Nanobody design against bacterial ribosomal protein uS15

The target is the bacterial small ribosomal subunit protein uS15: MLTQKAKEKVIEQHKIHETDSGSSEVQVALLSEEILRLISHLKKHPKDFSSKRGLLRQVAKRRTLLAYLKHESPKRYVALAKKLGIKAA

The starting binder, a nanobody numbered sequentially along its chain: QVQLQESGGGLVQPGGSLTLSCAASGYTDPAVVDGWFRQAPGKENEGVAAIYDADGSTTYADSVKGRFTISRDNAKDTVYLRMNSLKPEDTAIYYCASLQGDRKTGPVYMYWGQGTQVTVSS

Backbone model:
């Protein structure tokens, strides 16, 4: 799990407006950073099965949020996917 | 860019078996993790199984341990999910996914297939 400082940095980098701390973009960005952290962690600790299960959970959750954003605003979805390196459909 | 295509889904009776395939095509970066996910009607997306490139290790959801096996054939760029002892609860659209890229240099790209239906019913 990301530290509070790391979460705040991700929120600041992806907020749509000054008070944005819970938008789909922010939530996807937080999940994306946690997914990267887990991948890096698991390279060093391949027998951490709890973290492997967590990775699958976070990927599934991110897919759900991305599908929601794509449905609500295709422009925001494409912009976010490009910013995060996720393939834009 | 990678394109993923699932195959091998279908209708099977409880206790039966199926093997799903996920063939990758296009210009690919090395895979970091390949996995299978499923979504049943009215349910959230669930991670089912993953295979990790670095050491070949596998991870399974508790609901499928002992019944499902993920494997990879790197020569064919294909990932498999062998499903045994199938139950009605396994009914879902199954999606393969591939996480590719160098996580030290930036974002990891996630690629998804279009899905294949698995139905377990008498």
């Amino acid at each position: 799990m990301l530290t509070q400082k790391a979460k705040e940095k991700v929120i600041e980098q992806h907020k749509i407006h000054e008070t944005d701390s819970g938008s789909s973009e922010v939530q996807v960005a937080l999940l994306s950073e946690e997914i990267l952290r887990l991948i890096s962690h698991l390279k060093k600790h391949p027998k951490d099965f709890s973290s492997k299960r967590g990775l699958l959970r976070q990927v599934a959750k991110r897919r759900t949020l991305l599908a929601y954003l794509k449905h609500e605003s295709p422009k925001r979805y494409v912009a976010l996917a490009k910013k995060l390196g996720i393939k834009a459909a | 860019q990678v394109q993923l295509q699932e195959s091998g889904g279908g209708l099977v009776q409880p206790g039966g078996s199926l093997t799903l395939s996920c063939a990758a095509s296009g210009y690919t970066d090395p895979a970091v993790v390949d996995g299978w996910f499923r979504q049943a009607p009215g349910k959230e997306n669930e991670g089912v199984a993953a295979i990790y490139d670095a050491d070949g290790s596998t991870t399974y959801a508790d609901s499928v341990k002992g019944r499902f096996t993920i494997s990879r054939d790197n020569a064919k760029d294909t990932v498999y999910l062998r499903m045994n002892s199938l139950k009605p609860e396994d009914t879902a659209i199954y999606y393969c996914a591939s996480l590719q890229g160098d996580r030290k240099t930036g974002p990891v790209y996630m690629y998804w297939g279009q899905g294949t239906q698995v139905t377990v019913s008498s």

All structures and outcomes here are computed predictions of interface quality, and none has been checked by experiment.

Q: What happens when the binder has arginine in place of both Tyr52 and Ser57, in CDR2?

A: The variant ranks worse than the starting design, which stays the current lead. Both swaps add long, positively charged side chains, but neither design docks reliably in the model, so contacts cannot explain the drop.

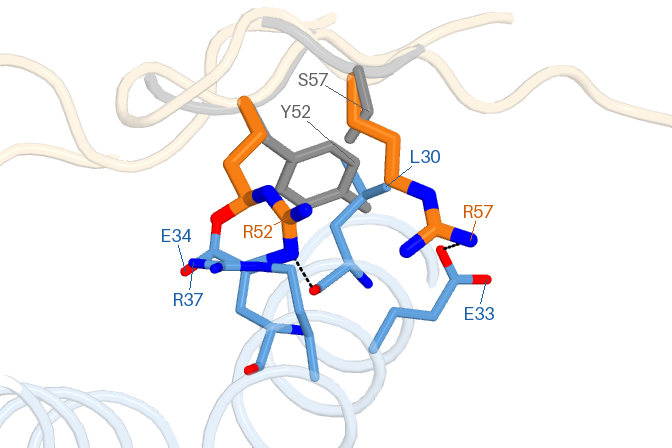
Arginines at binder positions 52 and 57 with target Leu30, Glu33, Glu34 and Arg37, the old binder laid onto the new pose (old side chains gray, new orange, target blue). Only one of the repeated predictions is pictured each time, with dashes for its possible hydrogen bonds; only those that persist from model to model count as bonds in the text.

Q: How does the binder fare with serine in place of Pro107 and glycine in place of Tyr111, both in CDR3?

A: It ranks about the same, and the swaps are not kept. Removing a rigid proline and an aromatic ring should loosen the loop, but the binder's placement remains uncertain.

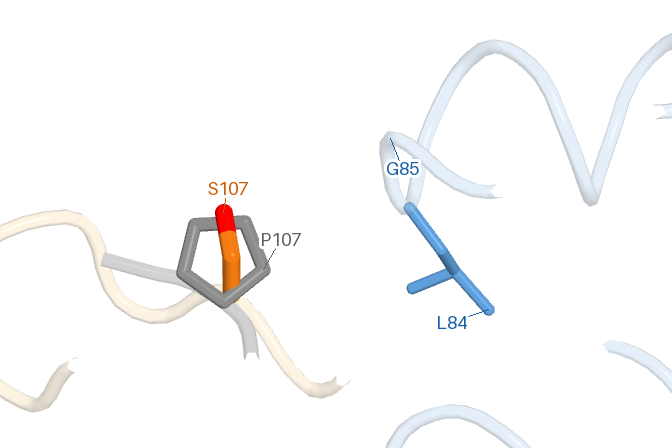
Serine replacing binder Pro107, with target Leu84 and Gly85.

Q: What about methionine in place of the binder's Tyr52 and leucine in place of Pro107?

A: This pair is expected to hurt and is dropped. Both new side chains are hydrophobic, yet they bring no settled binding position from which to read a cause.

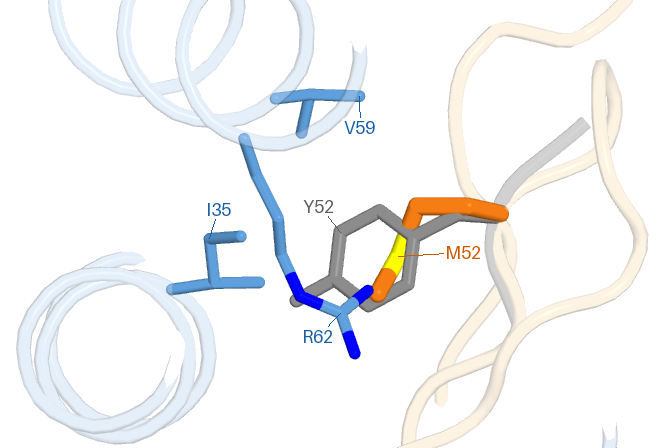
Methionine replacing binder Tyr52, with target Ile35, Val59 and Arg62, the old binder laid onto the new pose.

Q: Suppose the binder takes arginine in place of Tyr52 and serine in place of Tyr109, in CDR3?

A: It is less likely to bind, by the model, so the starting design remains the current lead. Two aromatic rings give way to charged or polar groups, though docking is too uncertain to show which loss matters.

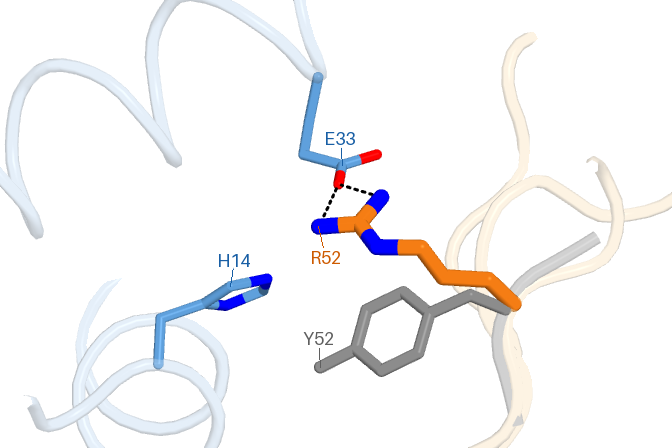
Arginine replacing binder Tyr52, with target His14 and Glu33, the old binder laid onto the new pose.

Q: What is the effect of leucine in place of both Arg103 and Pro107 in the binder's CDR3?

A: The swaps are expected to reduce affinity and are set aside. The loop loses a charge and becomes greasier, still without dependable contacts to interpret.

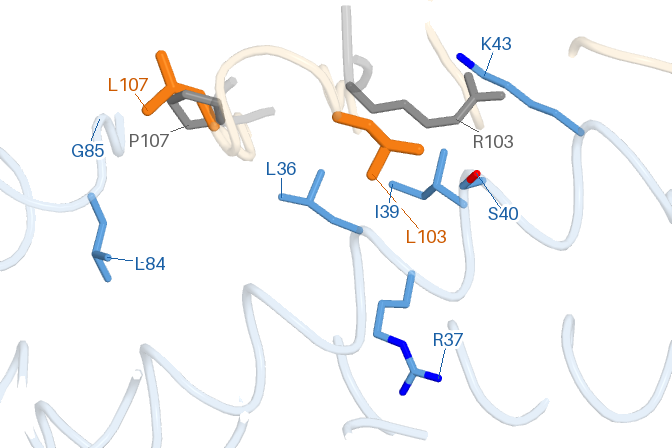
Leucines at binder positions 103 and 107, with target Leu36, Arg37, Ile39, Ser40, Lys43, Leu84 and Gly85.

Q: How does the binder respond to glutamine in place of Thr59, in CDR2, and leucine in place of Val108, in CDR3?

A: Its ranking is essentially unchanged, although contacts can now be read. Gln59 rests against the target's Lys52 and Leu56, while Leu108 meets the target's Ile35 and Leu36, a natural hydrophobic match. Neither swap is carried forward from this trial.

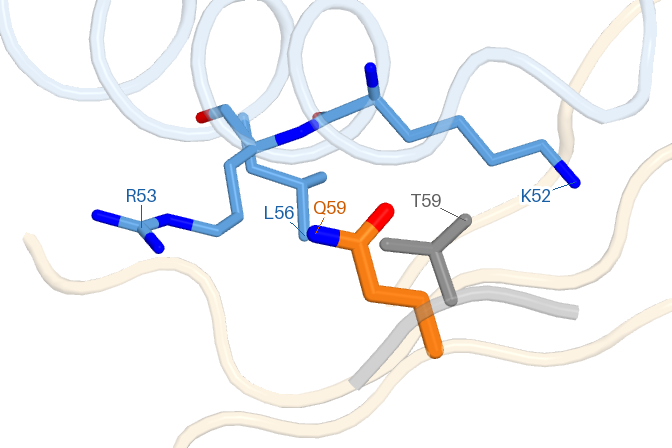
Glutamine replacing binder Thr59, with target Lys52, Arg53 and Leu56.

Q: What follows from tyrosine in place of both the binder's Asp55, in CDR2, and Gly106, in CDR3?

A: The variant ranks worse and is discarded. Large rings replace a short acidic side chain and a flexible glycine, but with no trustworthy pose before or after, the reason stays open.

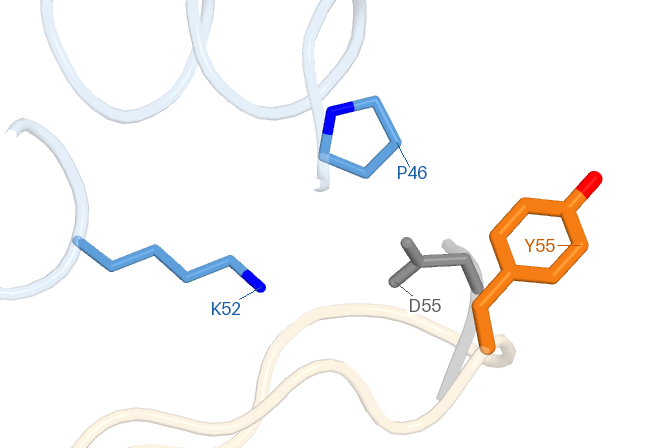
Tyrosine replacing binder Asp55, with target Pro46 and Lys52.

Q: And with lysine in place of the binder's Tyr52 and leucine in place of Ser57?

A: These swaps are expected to hurt, leaving the starting design as the current lead. Again there are no reliable contacts. Like arginine earlier, lysine puts a positive charge at position 52, though its effect cannot be separated from that of the accompanying swap.

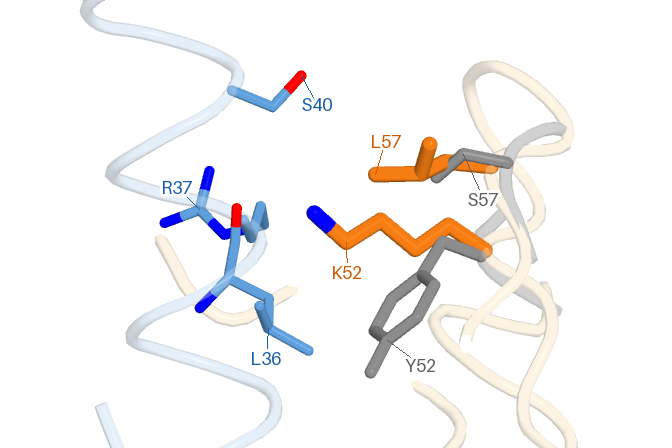
Lysine and leucine at binder positions 52 and 57, with target Leu36, Arg37 and Ser40, the old binder laid onto the new pose.

Q: What does the model make of phenylalanine in place of the binder's Tyr52 and arginine in place of Pro107?

A: The modelled interface improves greatly, and this variant becomes the current lead. The previously unplaced binder now sets Phe52 against the target's Lys52 and Leu55, while Arg107 only grazes the target's Lys83. Phenylalanine is tyrosine without the hydroxyl, so it plausibly suits a surface formed by a leucine and the hydrocarbon stem of a lysine. Arg107 may also contribute, perhaps by changing the loop's shape. Both swaps are kept.

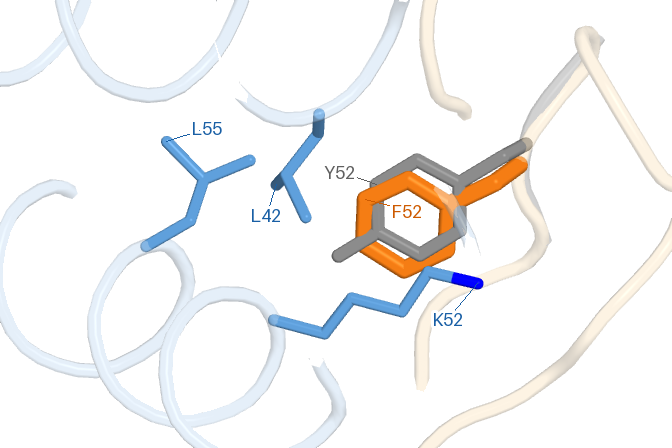
Phenylalanine replacing binder Tyr52, with target Leu42, Lys52 and Leu55.

Q: How does the current lead fare with tryptophan in place of Arg107 and leucine in place of Tyr111?

A: It ranks worse, so both swaps are dropped. Trp107 lies against the target's Leu84, where arginine had only brushed Lys83. Meanwhile, Tyr111's firm contact with the target's Lys87 fades to a light touch with leucine. That loss may outweigh the new hydrophobic contact.

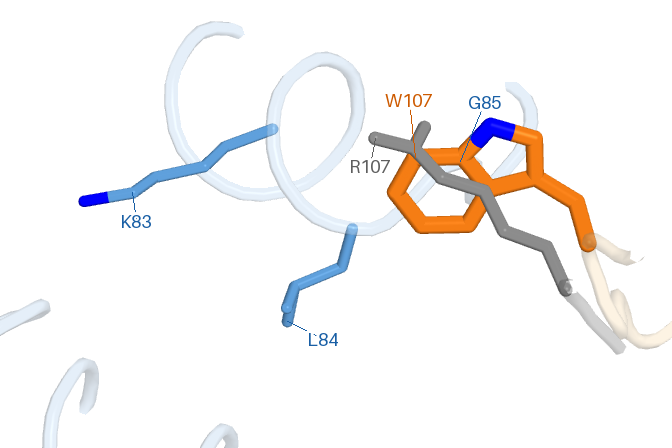
Tryptophan replacing binder Arg107, with target Lys83, Leu84 and Gly85.

Q: What about leucine in place of the binder's Asp55 and asparagine in place of Ser57?

A: The pair is expected to reduce affinity and is not kept. In the current lead, Asp55 forms a salt bridge with the target's Lys52, and Ser57 hydrogen-bonds to the same lysine. Leu55 has no lasting partner, and Asn57 merely skims the target's Pro46 and Lys52. The binder's Val108 also loses contact with target Ile39. Leaving the lysine without these polar partners is a likely cost.

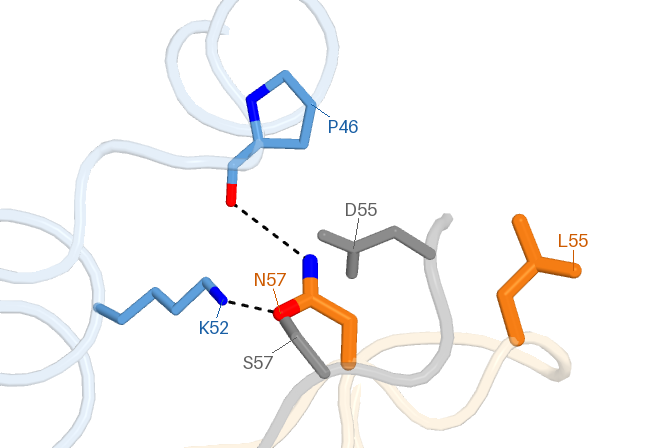
Leucine and asparagine at binder positions 55 and 57, with target Pro46 and Lys52.

Q: What happens with methionine in place of the binder's Ser57 and phenylalanine in place of Leu99, in CDR3?

A: The modelled interface deteriorates sharply, and the current lead stands. Ser57 had its hydrogen bond to the target's Lys52, and Leu99 sat against the target's Ile39; the variant no longer docks reliably. Methionine lacks the hydroxyl and phenylalanine may be too bulky, so either could be responsible.

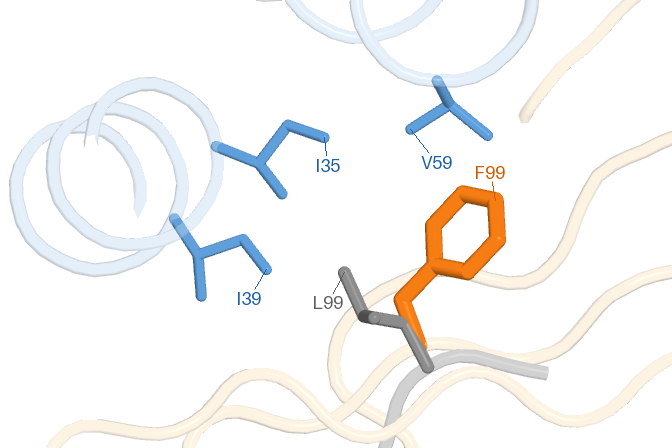
Phenylalanine replacing binder Leu99, with target Ile35, Ile39 and Val59.

Q: Suppose the binder has alanine in place of Val32, in CDR1, and leucine in place of Val108?

A: This is expected to help, and the variant becomes the current lead. Val32 leaned on the target's Lys43, whereas the smaller alanine just brushes it and Ile39. Position 108 moves from the target's Leu36 and Ile39 to Ser32 and Ile35. Elsewhere, binder Val33 gains contact with target Leu55, and binder Met110 with target Ile35 and Arg62.

Trimming one side chain while lengthening another may seat the binder better on the target's helices. Leu108 brought no gain alongside Gln59 in the starting design, so any benefit it offers may depend on its surroundings.

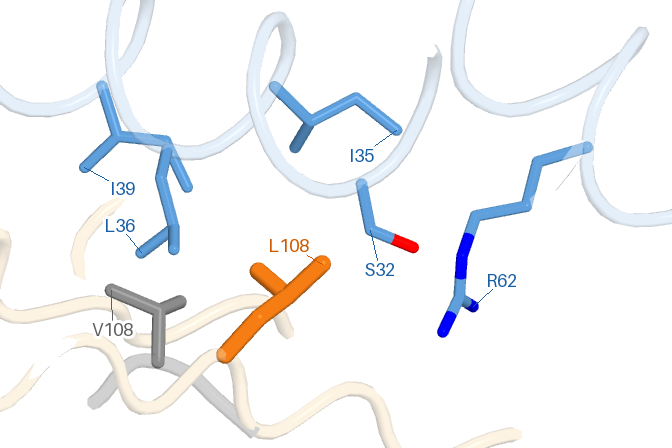
Leucine replacing binder Val108, with target Ser32, Ile35, Leu36, Ile39 and Arg62.

Q: What is the effect of lysine in place of the binder's Arg107 and proline in place of Leu108?

A: The variant is much less likely to bind, by the model, and is dropped. Arg107 lightly touched the target's Leu36, Leu84 and Gly85, of which lysine retains only Leu36. Pro108 trades the target's Ser32 and Ile35 for Leu36 and Ile39, and binder Val33 leaves target Leu55. Proline's shorter reach and constrained backbone may undo the fit of CDR3, although the lysine could share the blame.

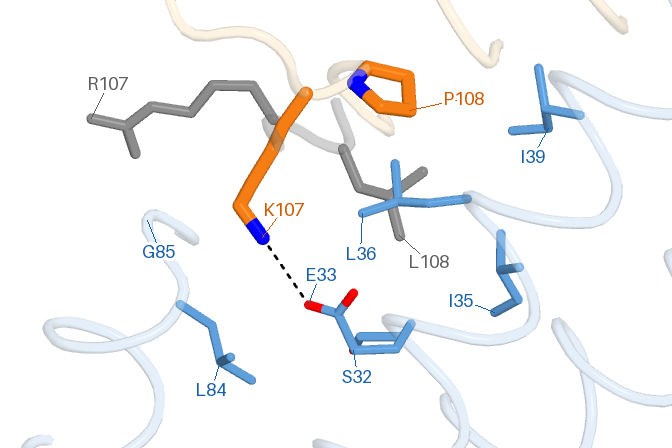
Lysine and proline at binder positions 107 and 108, with target Ser32, Glu33, Ile35, Leu36, Ile39, Leu84 and Gly85.

Q: How does the binder do with glutamine in place of Gly101 and tryptophan in place of Met110, both in CDR3?

A: It ranks far worse, so the current lead is unchanged. Gly101 grazed the target's Leu36 and Lys43, but glutamine finds no stable contact. Met110 spanned the target's Ile35, Val59 and Arg62, while tryptophan keeps only Val59. The pose shifts, separating binder Val33, Glu44 and Leu108 from target Leu55, Thr64 and Ile35, respectively. Added bulk at either position may push the binder out of register.

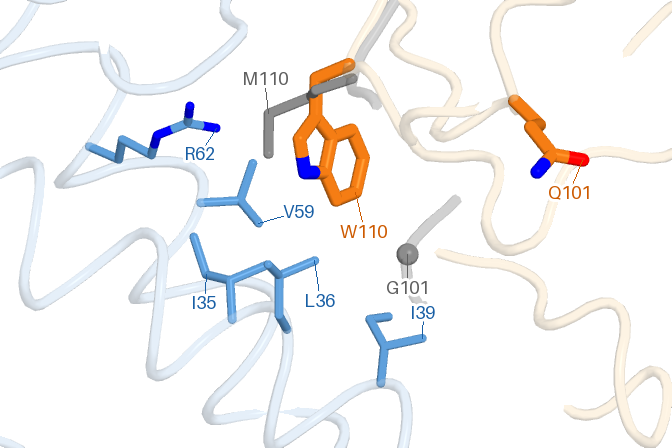
Glutamine and tryptophan at binder positions 101 and 110, with target Ile35, Leu36, Ile39, Val59 and Arg62.

Q: What about glycine in place of the binder's Gln100, in CDR3, and isoleucine in place of Met110?

A: These swaps are expected to enhance affinity, and both pass into the current lead. Gln100 had no consistent target partner, whereas glycine comes just within reach of the target's Ile39. Ile110 keeps the target's Val59 and Arg62 but gives up Ile35. Binder Leu108 gains target Arg62, while binder Glu44 loses target Thr64. A more compact CDR3 may nestle closer, though the contacts do not show which swap matters more.

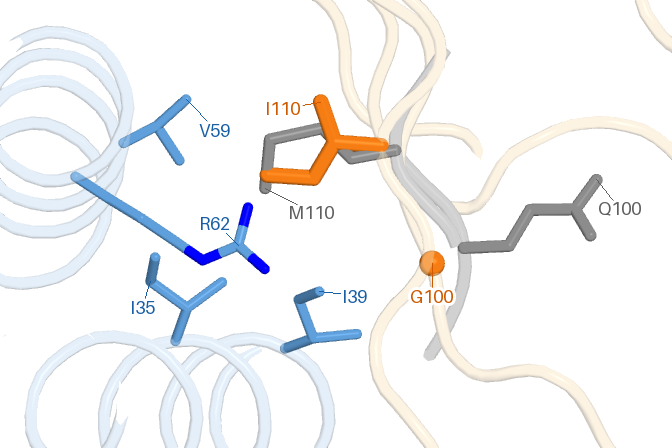
Glycine and isoleucine at binder positions 100 and 110, with target Ile35, Ile39, Val59 and Arg62.

Q: What follows from asparagine in place of the binder's Ala50 and isoleucine in place of Ser57, both in CDR2?

A: The pair is expected to hurt badly and is discarded. Ala50 sat against the target's Leu56 and Ser57 hydrogen-bonded to the target's Lys52, but now the model cannot place the binder with confidence. The chemistry looks mismatched at both sites, with a polar amide facing leucine and a hydrocarbon facing lysine's charged tip.

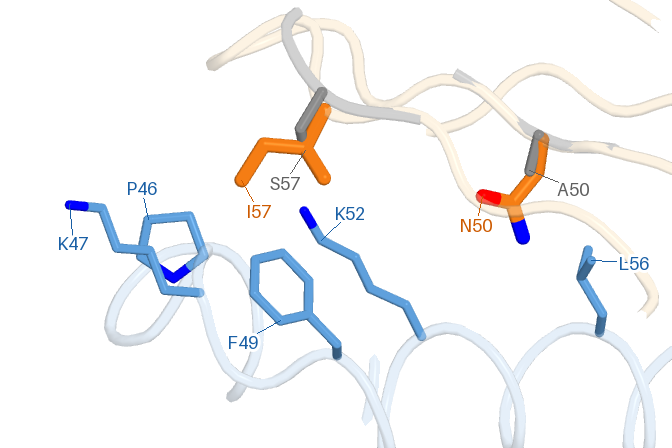
Asparagine and isoleucine at binder positions 50 and 57, with target Pro46, Lys47, Phe49, Lys52 and Leu56, the variant laid onto the earlier design's pose.

Q: How does the binder respond to proline in place of Phe52 and threonine in place of Ser57?

A: The modelled interface deteriorates markedly, and neither swap is kept. Phe52 covered the target's Leu42, Lys52 and Leu55, but proline reaches only the lysine. Thr57 lies against the target's Phe49 and Lys52, making a backbone hydrogen bond with the latter. Binder Leu99 gains target Val59, and binder Arg103 gains target Leu36 and Ser40. However, binder Thr59 loses target Leu56, and binder Leu108 loses target Leu36 and Arg62. Removing the ring from its hydrophobic patch is a plausible cause, though this trial does not isolate it.

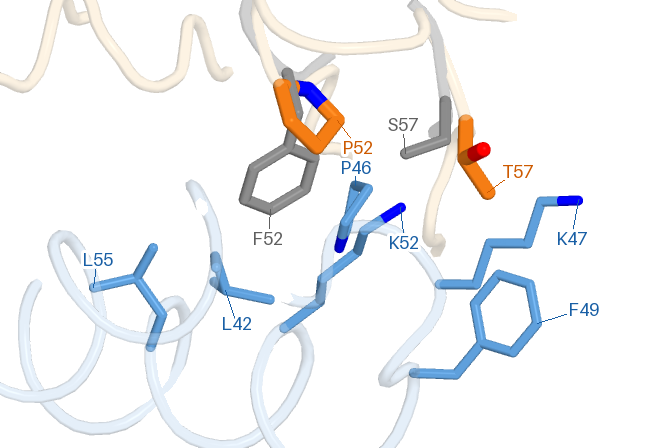
Proline and threonine at binder positions 52 and 57, with target Leu42, Pro46, Lys47, Phe49, Lys52 and Leu55.

Q: What happens with tryptophan in place of the binder's Ala50 and isoleucine in place of Gly106?

A: The variant ranks far worse and is dropped. Trp50 adds the target's Val59 to alanine's contact with Leu56, and Ile106 skims the target's Glu33 as well as Leu36, which glycine already grazed. Binder Arg103 gains target Ser40, but binder Phe37 and Thr59 both lose target Leu56. The large ring may crowd its neighbours off that leucine, and replacing glycine may also strain CDR3.

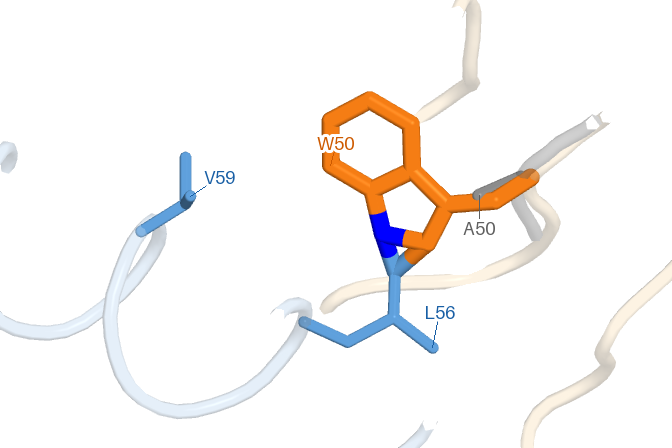
Tryptophan replacing binder Ala50, with target Leu56 and Val59.

The best design overall carries Ala32, Phe52, Gly100, Arg107, Leu108 and Ile110. It ranks far better than the start and has a confidently predicted interface.

Its sequence: QVQLQESGGGLVQPGGSLTLSCAASGYTDPAAVDGWFRQAPGKENEGVAAIFDADGSTTYADSVKGRFTISRDNAKDTVYLRMNSLKPEDTAIYYCASLGGDRKTGRLYIYWGQGTQVTVSS

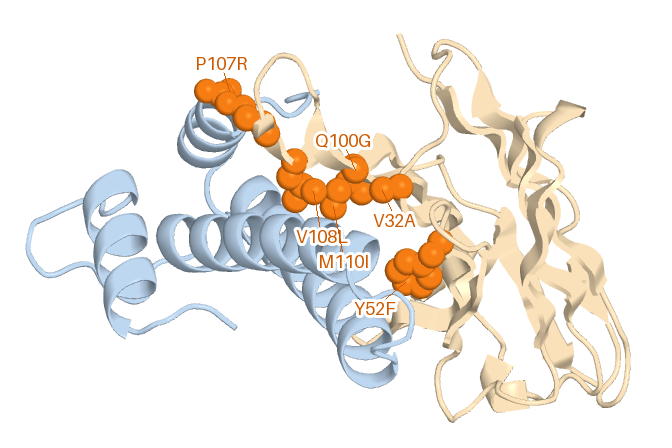
The final complex, with the target pale blue, the binder pale orange and side chains that differ from the start as orange spheres.

The predictions favor a binder that covers this target's helical face with well-fitted hydrophobic side chains. These include an aromatic Phe52 against target Leu42, Lys52 and Leu55, with Val33 also on Leu55, and a small Ala50 that shares target Leu56 with Phe37 and Thr59. In CDR3 they favor medium aliphatic residues: Leu99 on target Ile39, Leu108 on target Ser32, Ile35, Leu36 and Arg62, and Ile110 on target Val59 and Arg62. The binder's Arg107 rests on target Leu84, and its framework Phe37 and Trp112 help cover target Val59.

Polar partners complete the modelled interface. Binder Ser57 hydrogen-bonds to target Lys52, framework Asp62 forms a salt bridge with target Arg53, and framework Asn45 hydrogen-bonds to target Thr64. Binder Asp55, earlier paired with target Lys52, now lies against target Pro46.

Since every trial pairs two swaps, the cautions for single positions are inferences. The predictions favor keeping binder Ser57, as every variant that replaces it ranks lower, and keeping positions 32, 50, 100, 101 and 106 small. They argue against large rings at binder positions 99 and 110, proline at 52 or 108, and positive charge at 52.